The starting design was a nanobody that sat against a helical face of a Penicillium ribonuclease H1 N-terminal domain-containing protein, with CDR2 and CDR3 sharing a hydrophobic patch and CDR1 reaching a nearby loop.

Target: MYVLYKGRVDRPTIFSSWASVHPRVTGVCGAEFKEVNNLEEARASMKAKGIKEYDEVIRSTVHGSHRKARGKYYAVALGKTTGIFEDWGEVENATKGVKYACQQRFDTESEAKEFIDDWNEAFADIWRQEIRDGLKDGWRVKSLDLDLASVLTKRSNEANAESDLVSRLNQLEVSKLAR

Starting binder: EVQLVESGGGLVQPGGSLRLSCAASGRTYNIGNMAWFRQAPGQEREFVAGINLIFGFTLYADSVRGRFTNSRDNSKNTLYLQMNSLRAEDTAVYYCAAADPLSIPRFFSPSAYDYWGQGTLVTVSS

Structure prediction before any mutation:
């Protein structure tokens, strides 16, 4: 469990996955987060800081709660190559020299895939916020390449990421026109 | 450790076309975004066009949309800016810029970019 107090988020958030935290804190001046053992500790940490309004983004399928570090599936979310590897040498080649490389080991291929999906969704969320801020700063929807929704679907969970982005862009354009 | 070299600038008549190139070398796998900026005399640098290399989408300033096209070669080490229907107000020094994948939240700001080329002059003159 991760408690994110400050970073690329609208408000403090509890995440279950490092993949959700990595793009929100990496390279961010003044980012503040910590790892805790469980959700109860995460909520206690928020309370201890006097934080009353925060989000929780918890993956429901964490079957690989095996604390035994015997997993053979390596997920590379950011590297020279991305994907799932079973050999550390391949992971080392994919990540050596990469600024802000993101990888983690898992017991199952399903968990490794979920990690990559979580990273892609977090990265897509950051881009949706950047686009939203740009629209508020005077951008026009016409200045956006139509391929944006198509490409984000490619890197994220397809239906949810695409639907959410389109809905947010439409909402922001209507709001901008009302100004 | 990333170097950017622009080329293709020059003198062109209004309504003409020009193709700019930006060649990247060094640790190019650390590039997540590339963009073109331009600066006319007495003006601030302004965003012209950009590309996100992770998602593959492109963005354009309103002043150039429909006239300018970003593209890159198969190696992904060279960014091109095809400039069509050029106008006198397109006269500027054009800069190529690149940033890490996670520097994106300020995509249109010069401060979001870690690496810059030396610039190439484009003059549109009748």
């Amino acid at each position: 469990m991760y408690v994110l107090y400050k970073g690329r988020v609208d408000r403090p958030t509890i995440f279950s996955s490092w993949a959700s935290v990595h793009p929100r804190v990496t390279g961010v001046c003044g980012a503040e987060f910590k790892e805790v053992n469980n959700l109860e500790e995460a909520r206690a940490s928020m309370k201890a800081k006097g934080i009353k309004e925060y989000d929780e983004v918890i993956r429901s399928t964490v079957h690989g709660s095996h604390r035994k570090a015997r997993g053979k599936y390596y997920a590379v979310a950011l590297g020279k190559t991305t994907g799932i590897f079973e050999d550390w040498g391949e992971v080392e080649n994919a990540t050596k020299g990469v600024k802000y490389a993101c990888q983690q080991r898992f017991d199952t291929e399903s968990e490794a895939k979920e990690f990559i999906d979580d990273w892609n969704e977090a990265f897509a969320d950051i881009w949706r916020q950047e686009i939203r801020d740009g629209l508020k700063d005077g951008w026009r929807v016409k200045s956006l390449d139509l391929d944006l929704a198509s490409v984000l679907t490619k890197r994220s969970n397809e239906a949810n990421a695409e639907s959410d982005l389109v809905s947010r862009l439409n909402q922001l354009e209507v709001s901008k026109l009302a100004r | 450790e990333v170097q950017l070299v622009e080329s293709g600038g020059g003198l062109v008549q209004p309504g003409g076309s020009l193709r700019l190139s930006c060649a990247a070398s060094g640790r190019t796998y650390n590039i997540g975004n590339m963009a073109w900026f331009r600066q006319a005399p007495g003006q601030e640098r302004e965003f012209v066009a950009g590309i996100n290399l992770i998602f593959g989408f492109t963005l354009y300033a309103d002043s150039v949309r429909g006239r300018f096209t970003n593209s890159r070669d198969n190696s992904k080490n060279t960014l091109y800016l095809q400039m069509n229907s050029l106008r006198a107000e397109d006269t500027a020094v054009y800069y190529c810029a690149a940033a890490d994948p996670l520097s994106i939240p300020r995509f249109f700001s010069p401060s979001a970019y870690d690496y810059w080329g030396q610039g190439t002059l484009v003059t549109v003159s009748s």

Every structure and binding effect described here was computed, not measured. Numbering runs sequentially along each chain, without an antibody scheme.

Binder Ile54, Phe55, Phe57, Ile104 and Phe107 gathered around target Phe123 and Trp127, while binder Leu102 lay among target Pro23, Thr26, Leu78, Tyr100 and Phe123. At the polar edge, binder Asn30 hydrogen-bonded to the backbone of target Gly97 and Lys99, and binder Asp100 formed a salt bridge with that lysine.

With Thr58Arg, the binder was predicted to hold the target about as tightly as the start did. Threonine had only grazed target Asp145, and arginine merely brushed Asp145 and Ser143, forming no salt bridge. The start remained the working design.

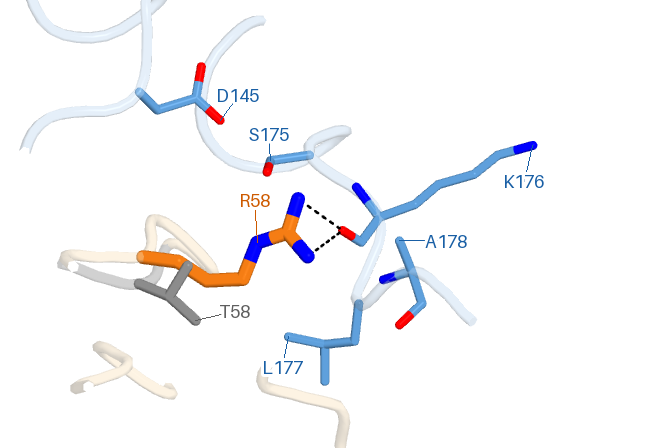
Thr58Arg near target Asp145 and Leu177, with the old side chain gray, the new one orange and target residues blue. In every panel, a dashed line is a polar contact in that particular model; the text counts only contacts that most of the models share.

Once Phe55Leu and Phe107Lys were in the sequence, predicted affinity was higher. Binder Leu55 kept target Phe123, Ala124 and Trp127 but let go of Val151, Leu152 and Arg155. Binder position 107 left target Trp127 for light contact with Glu130, Asp137 and Trp139, an acidic neighborhood that plausibly suited lysine. The pose shifted too, and neither substitution could be credited alone. Both were carried forward.

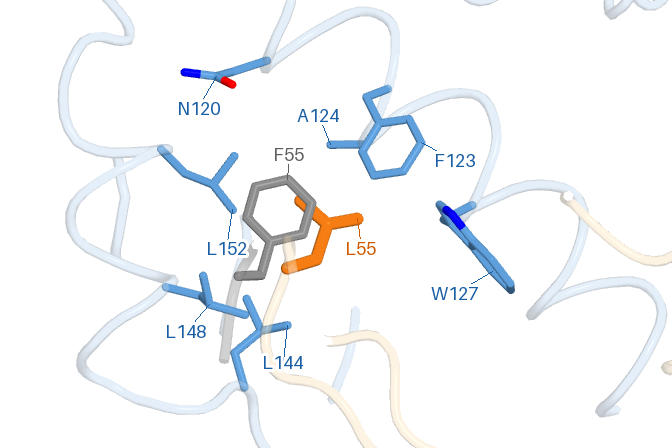
Phe55Leu beside target Phe123, Ala124 and Trp127.

What Asn30Asp, Asp100Asn and Lys107Tyr did to modelled binding was weaken it. The tyrosine lay against target Trp127 in a shifted pose, but binder position 30 lost its hydrogen bonds to the target backbone and position 100 lost its salt bridge to target Lys99. Those polar losses may have outweighed the aromatic contact, and the set was dropped.

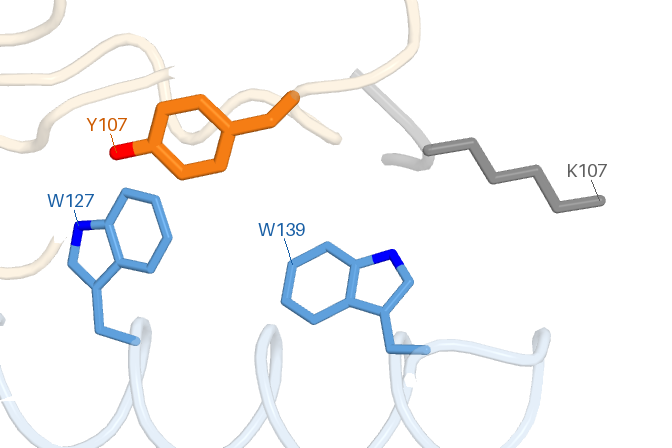
Lys107Tyr near target Trp127 and Trp139, with the old binder laid onto the new pose.

Leu55Val, basically, reduced predicted binding. Valine still touched target Phe123 and Trp127 but no longer reached Ala124, and the pose moved. The shorter, beta-branched side chain probably covered this helix less well, so leucine stayed.

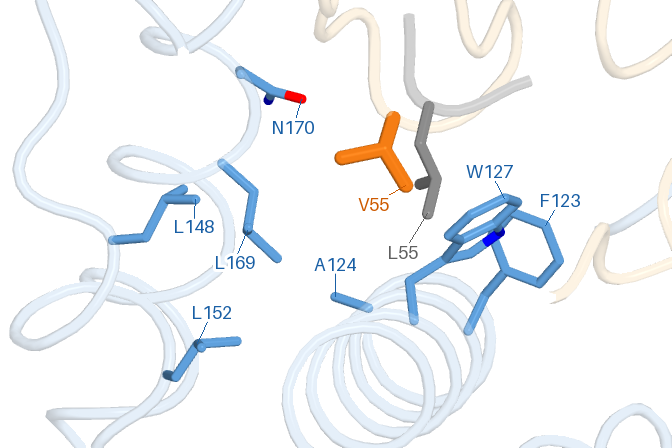
Leu55Val with target Phe123, Ala124 and Trp127.

As for Phe57Trp, that variant bound more tightly in the model. Phenylalanine had contacted target Trp127, Ile131 and Leu144; tryptophan kept the first two and added Ala124, Arg128, Leu146 and Val151, suggesting there had been room for a larger ring. As the pose adjusted, binder Tyr60 gained a backbone hydrogen bond with target Lys142, and binder Lys107 a salt bridge with target Asp137. This became the working design.

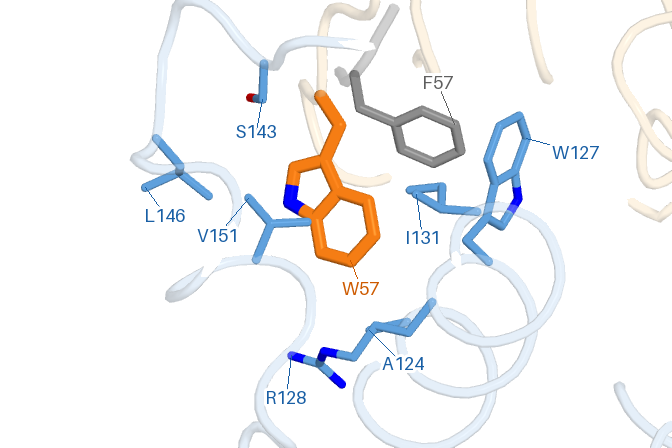
Phe57Trp among target Ala124, Trp127, Arg128, Ile131, Leu146 and Val151.

With Ile54Val, Leu55Ala and Arg106Lys in place, computed affinity was far lower. Binder position 54 lost target Trp119, position 55 lost all steady contact, and position 106 gave up a salt bridge to target Glu130. The pose also shifted. Trimming two adjacent hydrophobic side chains likely left the helix poorly covered, though the lost charge pair could have mattered too. None was kept.

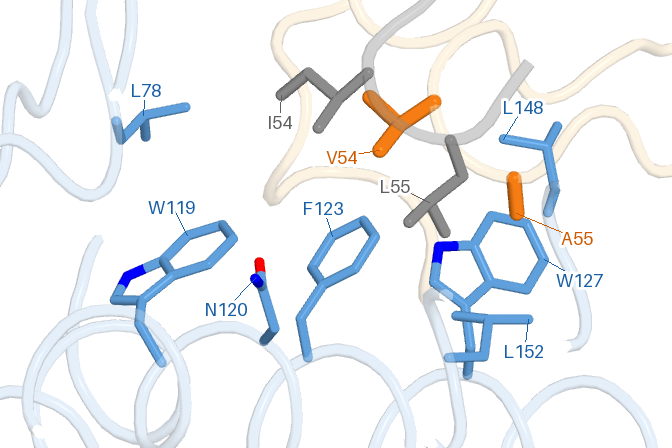
Leu55Ala and Ile54Val near target Trp119, Phe123 and Trp127.

The predicted effect of Leu55Phe, Leu102Ile and Ile104Ala was to weaken binding greatly. Binder Ile104 had touched target Arg8, Phe123, Ile126, Trp127 and Glu130, and alanine held none of them. Binder Ile102 lacked leucine's backbone hydrogen bond to target Arg8, while Phe55 missed target Ala124 and Trp127. With three central positions disturbed, no single cause could be isolated, and the variant was discarded.

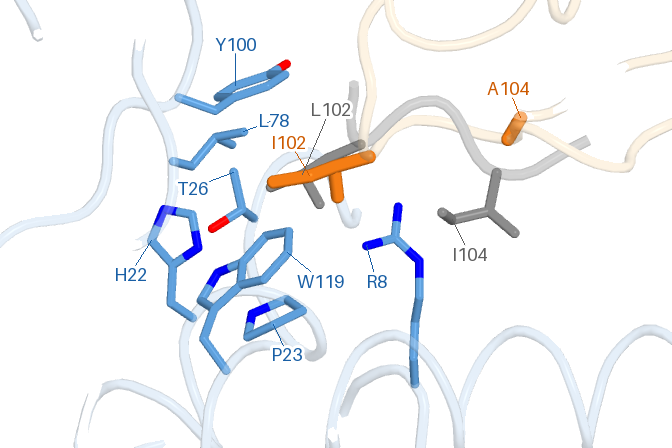
Leu102Ile and Ile104Ala with target Arg8, Pro23, Thr26, Leu78, Tyr100 and Trp119.

What Leu59Ser did, basically, was cut predicted binding sharply. Leucine had rested on target Ile131 and Val141, whereas serine met only Leu146. Binder Phe47 also lost target Trp139, and binder Tyr60 its backbone bond to target Lys142. A small polar residue seemed unable to support this hydrophobic flank, so leucine was retained.

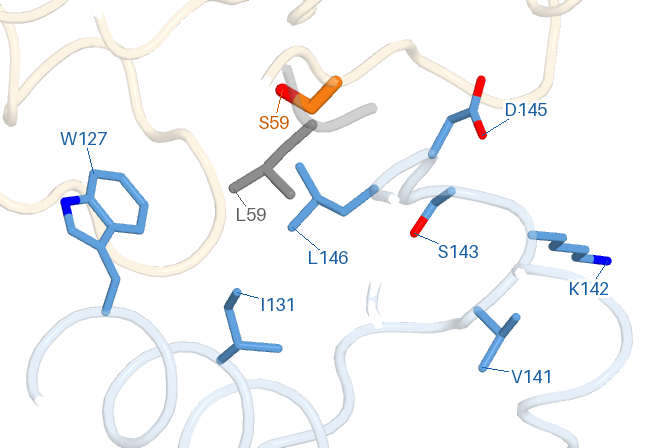
Leu59Ser near target Ile131, Val141, Lys142 and Leu146.

Carrying Asn30Val, the binder was expected to hold the target more loosely. Valine had no amide to hydrogen-bond with the backbone of target Gly97 and Lys99, and the salt bridge from binder Asp100 disappeared as well. Asparagine stayed; its ability to donate hydrogen bonds, absent from both the valine and aspartate side chains, was probably what this loop needed.

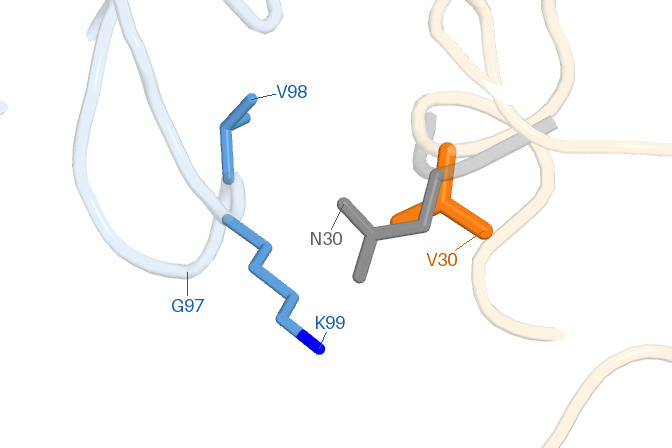
Asn30Val beside target Gly97, Val98 and Lys99.

Once Phe108Trp was in, predicted affinity was essentially unchanged. Either ring lay against target Trp127 and Trp139, so the extra bulk found no new partner. The working design kept phenylalanine.

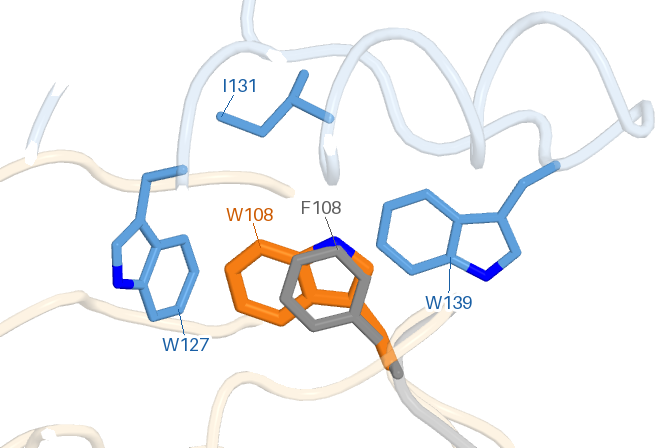
Phe108Trp with target Trp127, Ile131 and Trp139.

What Asp100Glu, Ile104Phe and Tyr113Phe did to computed binding was strengthen it. Binder Glu100 preserved the salt bridge to target Lys99, Phe104 sat against target Arg8, Phe123, Ile126 and Trp127, and position 113 made no steady contact before or after. Elsewhere, binder Asn52 gained target Phe123 and binder Leu102 gained target Trp119, though other contacts lapsed. A ring at 104 may have suited its aromatic neighbors, but the contacts did not single out a cause. All three entered the working design.

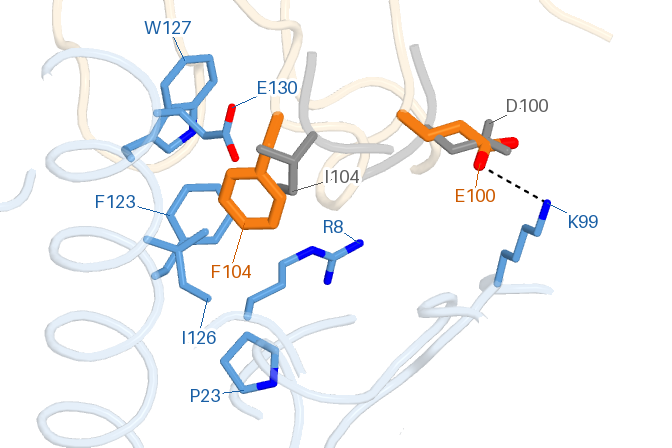
Ile104Phe and Asp100Glu with target Arg8, Lys99, Phe123, Ile126 and Trp127.

Put simply, Tyr29Thr, Leu102Ala and Phe104Leu reduced predicted binding by a wide margin. Binder Tyr29 had leaned on target Lys80 and Val98, while Leu102 and Phe104 had filled the area around target Phe123. The variant could not be placed reliably, so lost packing from the smaller side chains was only a likely explanation. It was set aside.

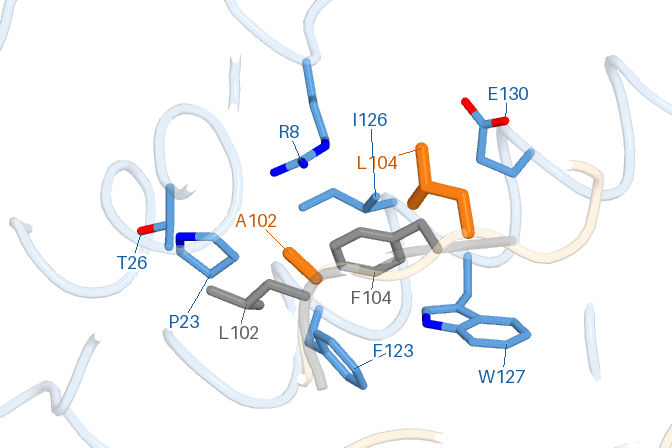
Leu102Ala and Phe104Leu with target Arg8, Pro23, Thr26, Phe123 and Trp127.

As for Leu53Pro with Leu102Arg, that variant was predicted to bind far more loosely. It too yielded no trustworthy pose. Arginine would have brought charge into the largely hydrophobic site lined by target Pro23, Leu78, Trp119 and Phe123. Binder Leu53 had made no steady contact, but proline might have distorted CDR2. Neither was kept.

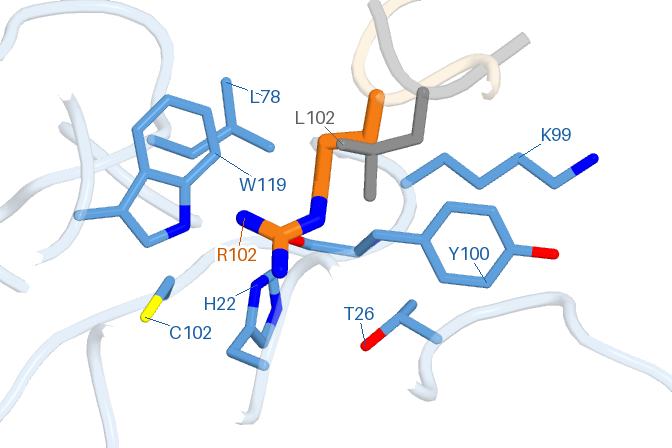
Leu102Arg near target Thr26, Leu78, Tyr100 and Trp119, with the variant laid onto the earlier design's pose.

After Glu100Gln, Leu102Val and Phe104Tyr went in, modelled affinity was much lower. Neutral glutamine lost the salt bridge to target Lys99, and valine retained only target Thr26 and Tyr100 from leucine's site. Tyrosine kept phenylalanine's partners and added target Glu130, which made the other two substitutions the likelier culprits. The working design stood.

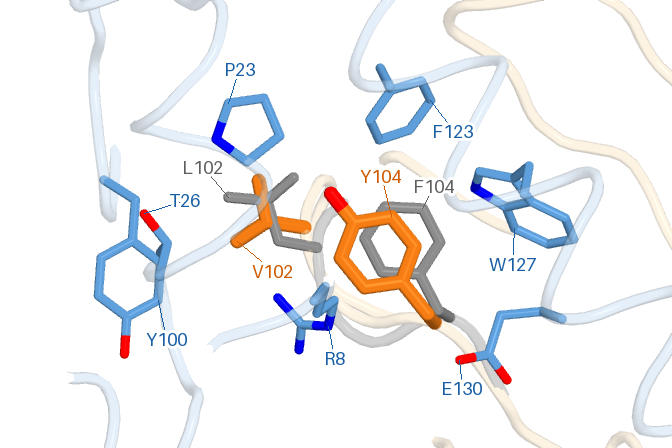
Leu102Val and Phe104Tyr among target Arg8, Thr26, Tyr100, Phe123, Trp127 and Glu130.

What Asn52Tyr and Phe108Tyr did to predicted binding was weaken it severely. Binder position 52 traded target Phe123 for Ile131 while keeping Trp127, and position 108 kept the same partners. Such modest contact changes did not explain so large a drop; crowding or a poorly accommodated hydroxyl was possible. Both were dropped.

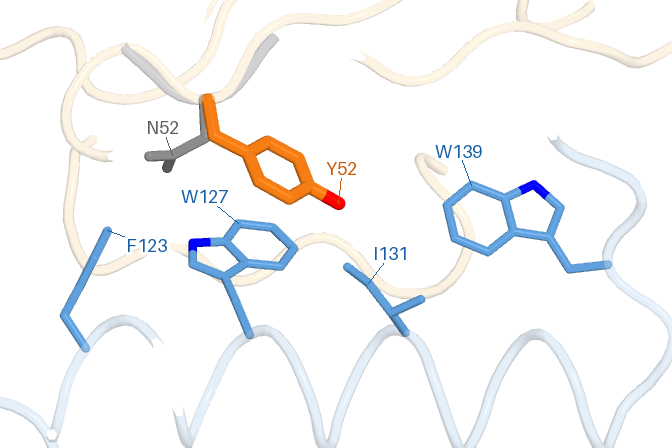
Asn52Tyr beside target Phe123, Trp127, Ile131 and Trp139.

Ile54Gln and Leu59Val, basically, reduced computed binding. Glutamine kept target Phe123 but lost Trp119, and valine exchanged target Ile131 and Leu148 for Leu144. Backbone hydrogen bonds from binder Thr58 and Tyr60 to target Ser143 and Lys142 also went. Thinner hydrophobic coverage was a plausible cause, and the pair was not carried forward.

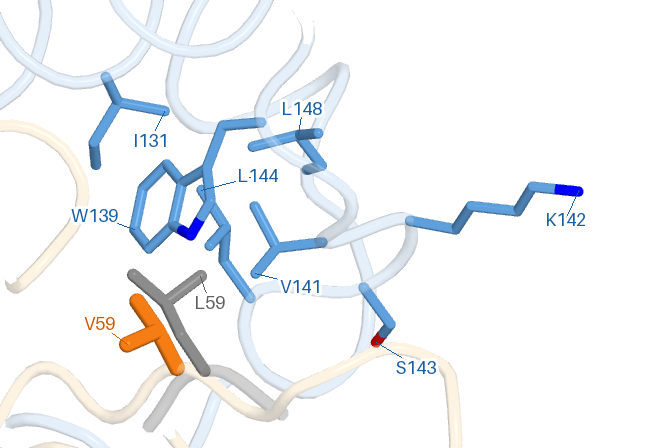
Leu59Val near target Ile131, Trp139, Leu144 and Leu148.

The best design overall combined Phe55Leu, Phe57Trp, Asp100Glu, Ile104Phe, Phe107Lys and Tyr113Phe. It was predicted to bind far better than the start, with a confidently modelled interface.

Final binder: EVQLVESGGGLVQPGGSLRLSCAASGRTYNIGNMAWFRQAPGQEREFVAGINLILGWTLYADSVRGRFTNSRDNSKNTLYLQMNSLRAEDTAVYYCAAAEPLSFPRKFSPSAFDYWGQGTLVTVSS

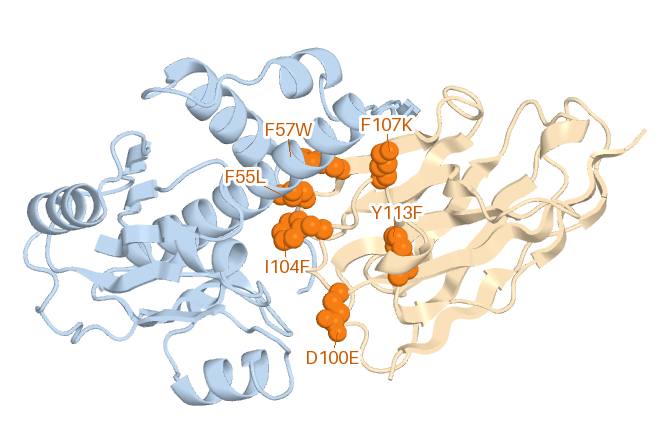
The whole final complex, with the target pale blue, the binder pale orange and side chains that differ from the start shown as orange spheres.

The predictions favored a binder that covered target Phe123 and Trp127 from both CDR2 and CDR3. Single substitutions gave the clearest support for tryptophan at binder position 57, leucine at 55 and 59, and a hydrogen-bonding asparagine at 30. Evidence from combined substitutions pointed to binder Ile54, Leu102 and Phe104 in the hydrophobic center, an acid at 100 facing target Lys99, and lysine at 107 near target Asp137. Extra size alone brought no predicted gain with arginine at 58 or tryptophan at 108. The changes to avoid, by these predictions, were trimming those hydrophobic side chains to alanine or valine, replacing the aliphatic ones with polar or charged residues, introducing tyrosines at 52 and 108 together, and giving up the polar grip on the target's Gly97 to Lys99 loop.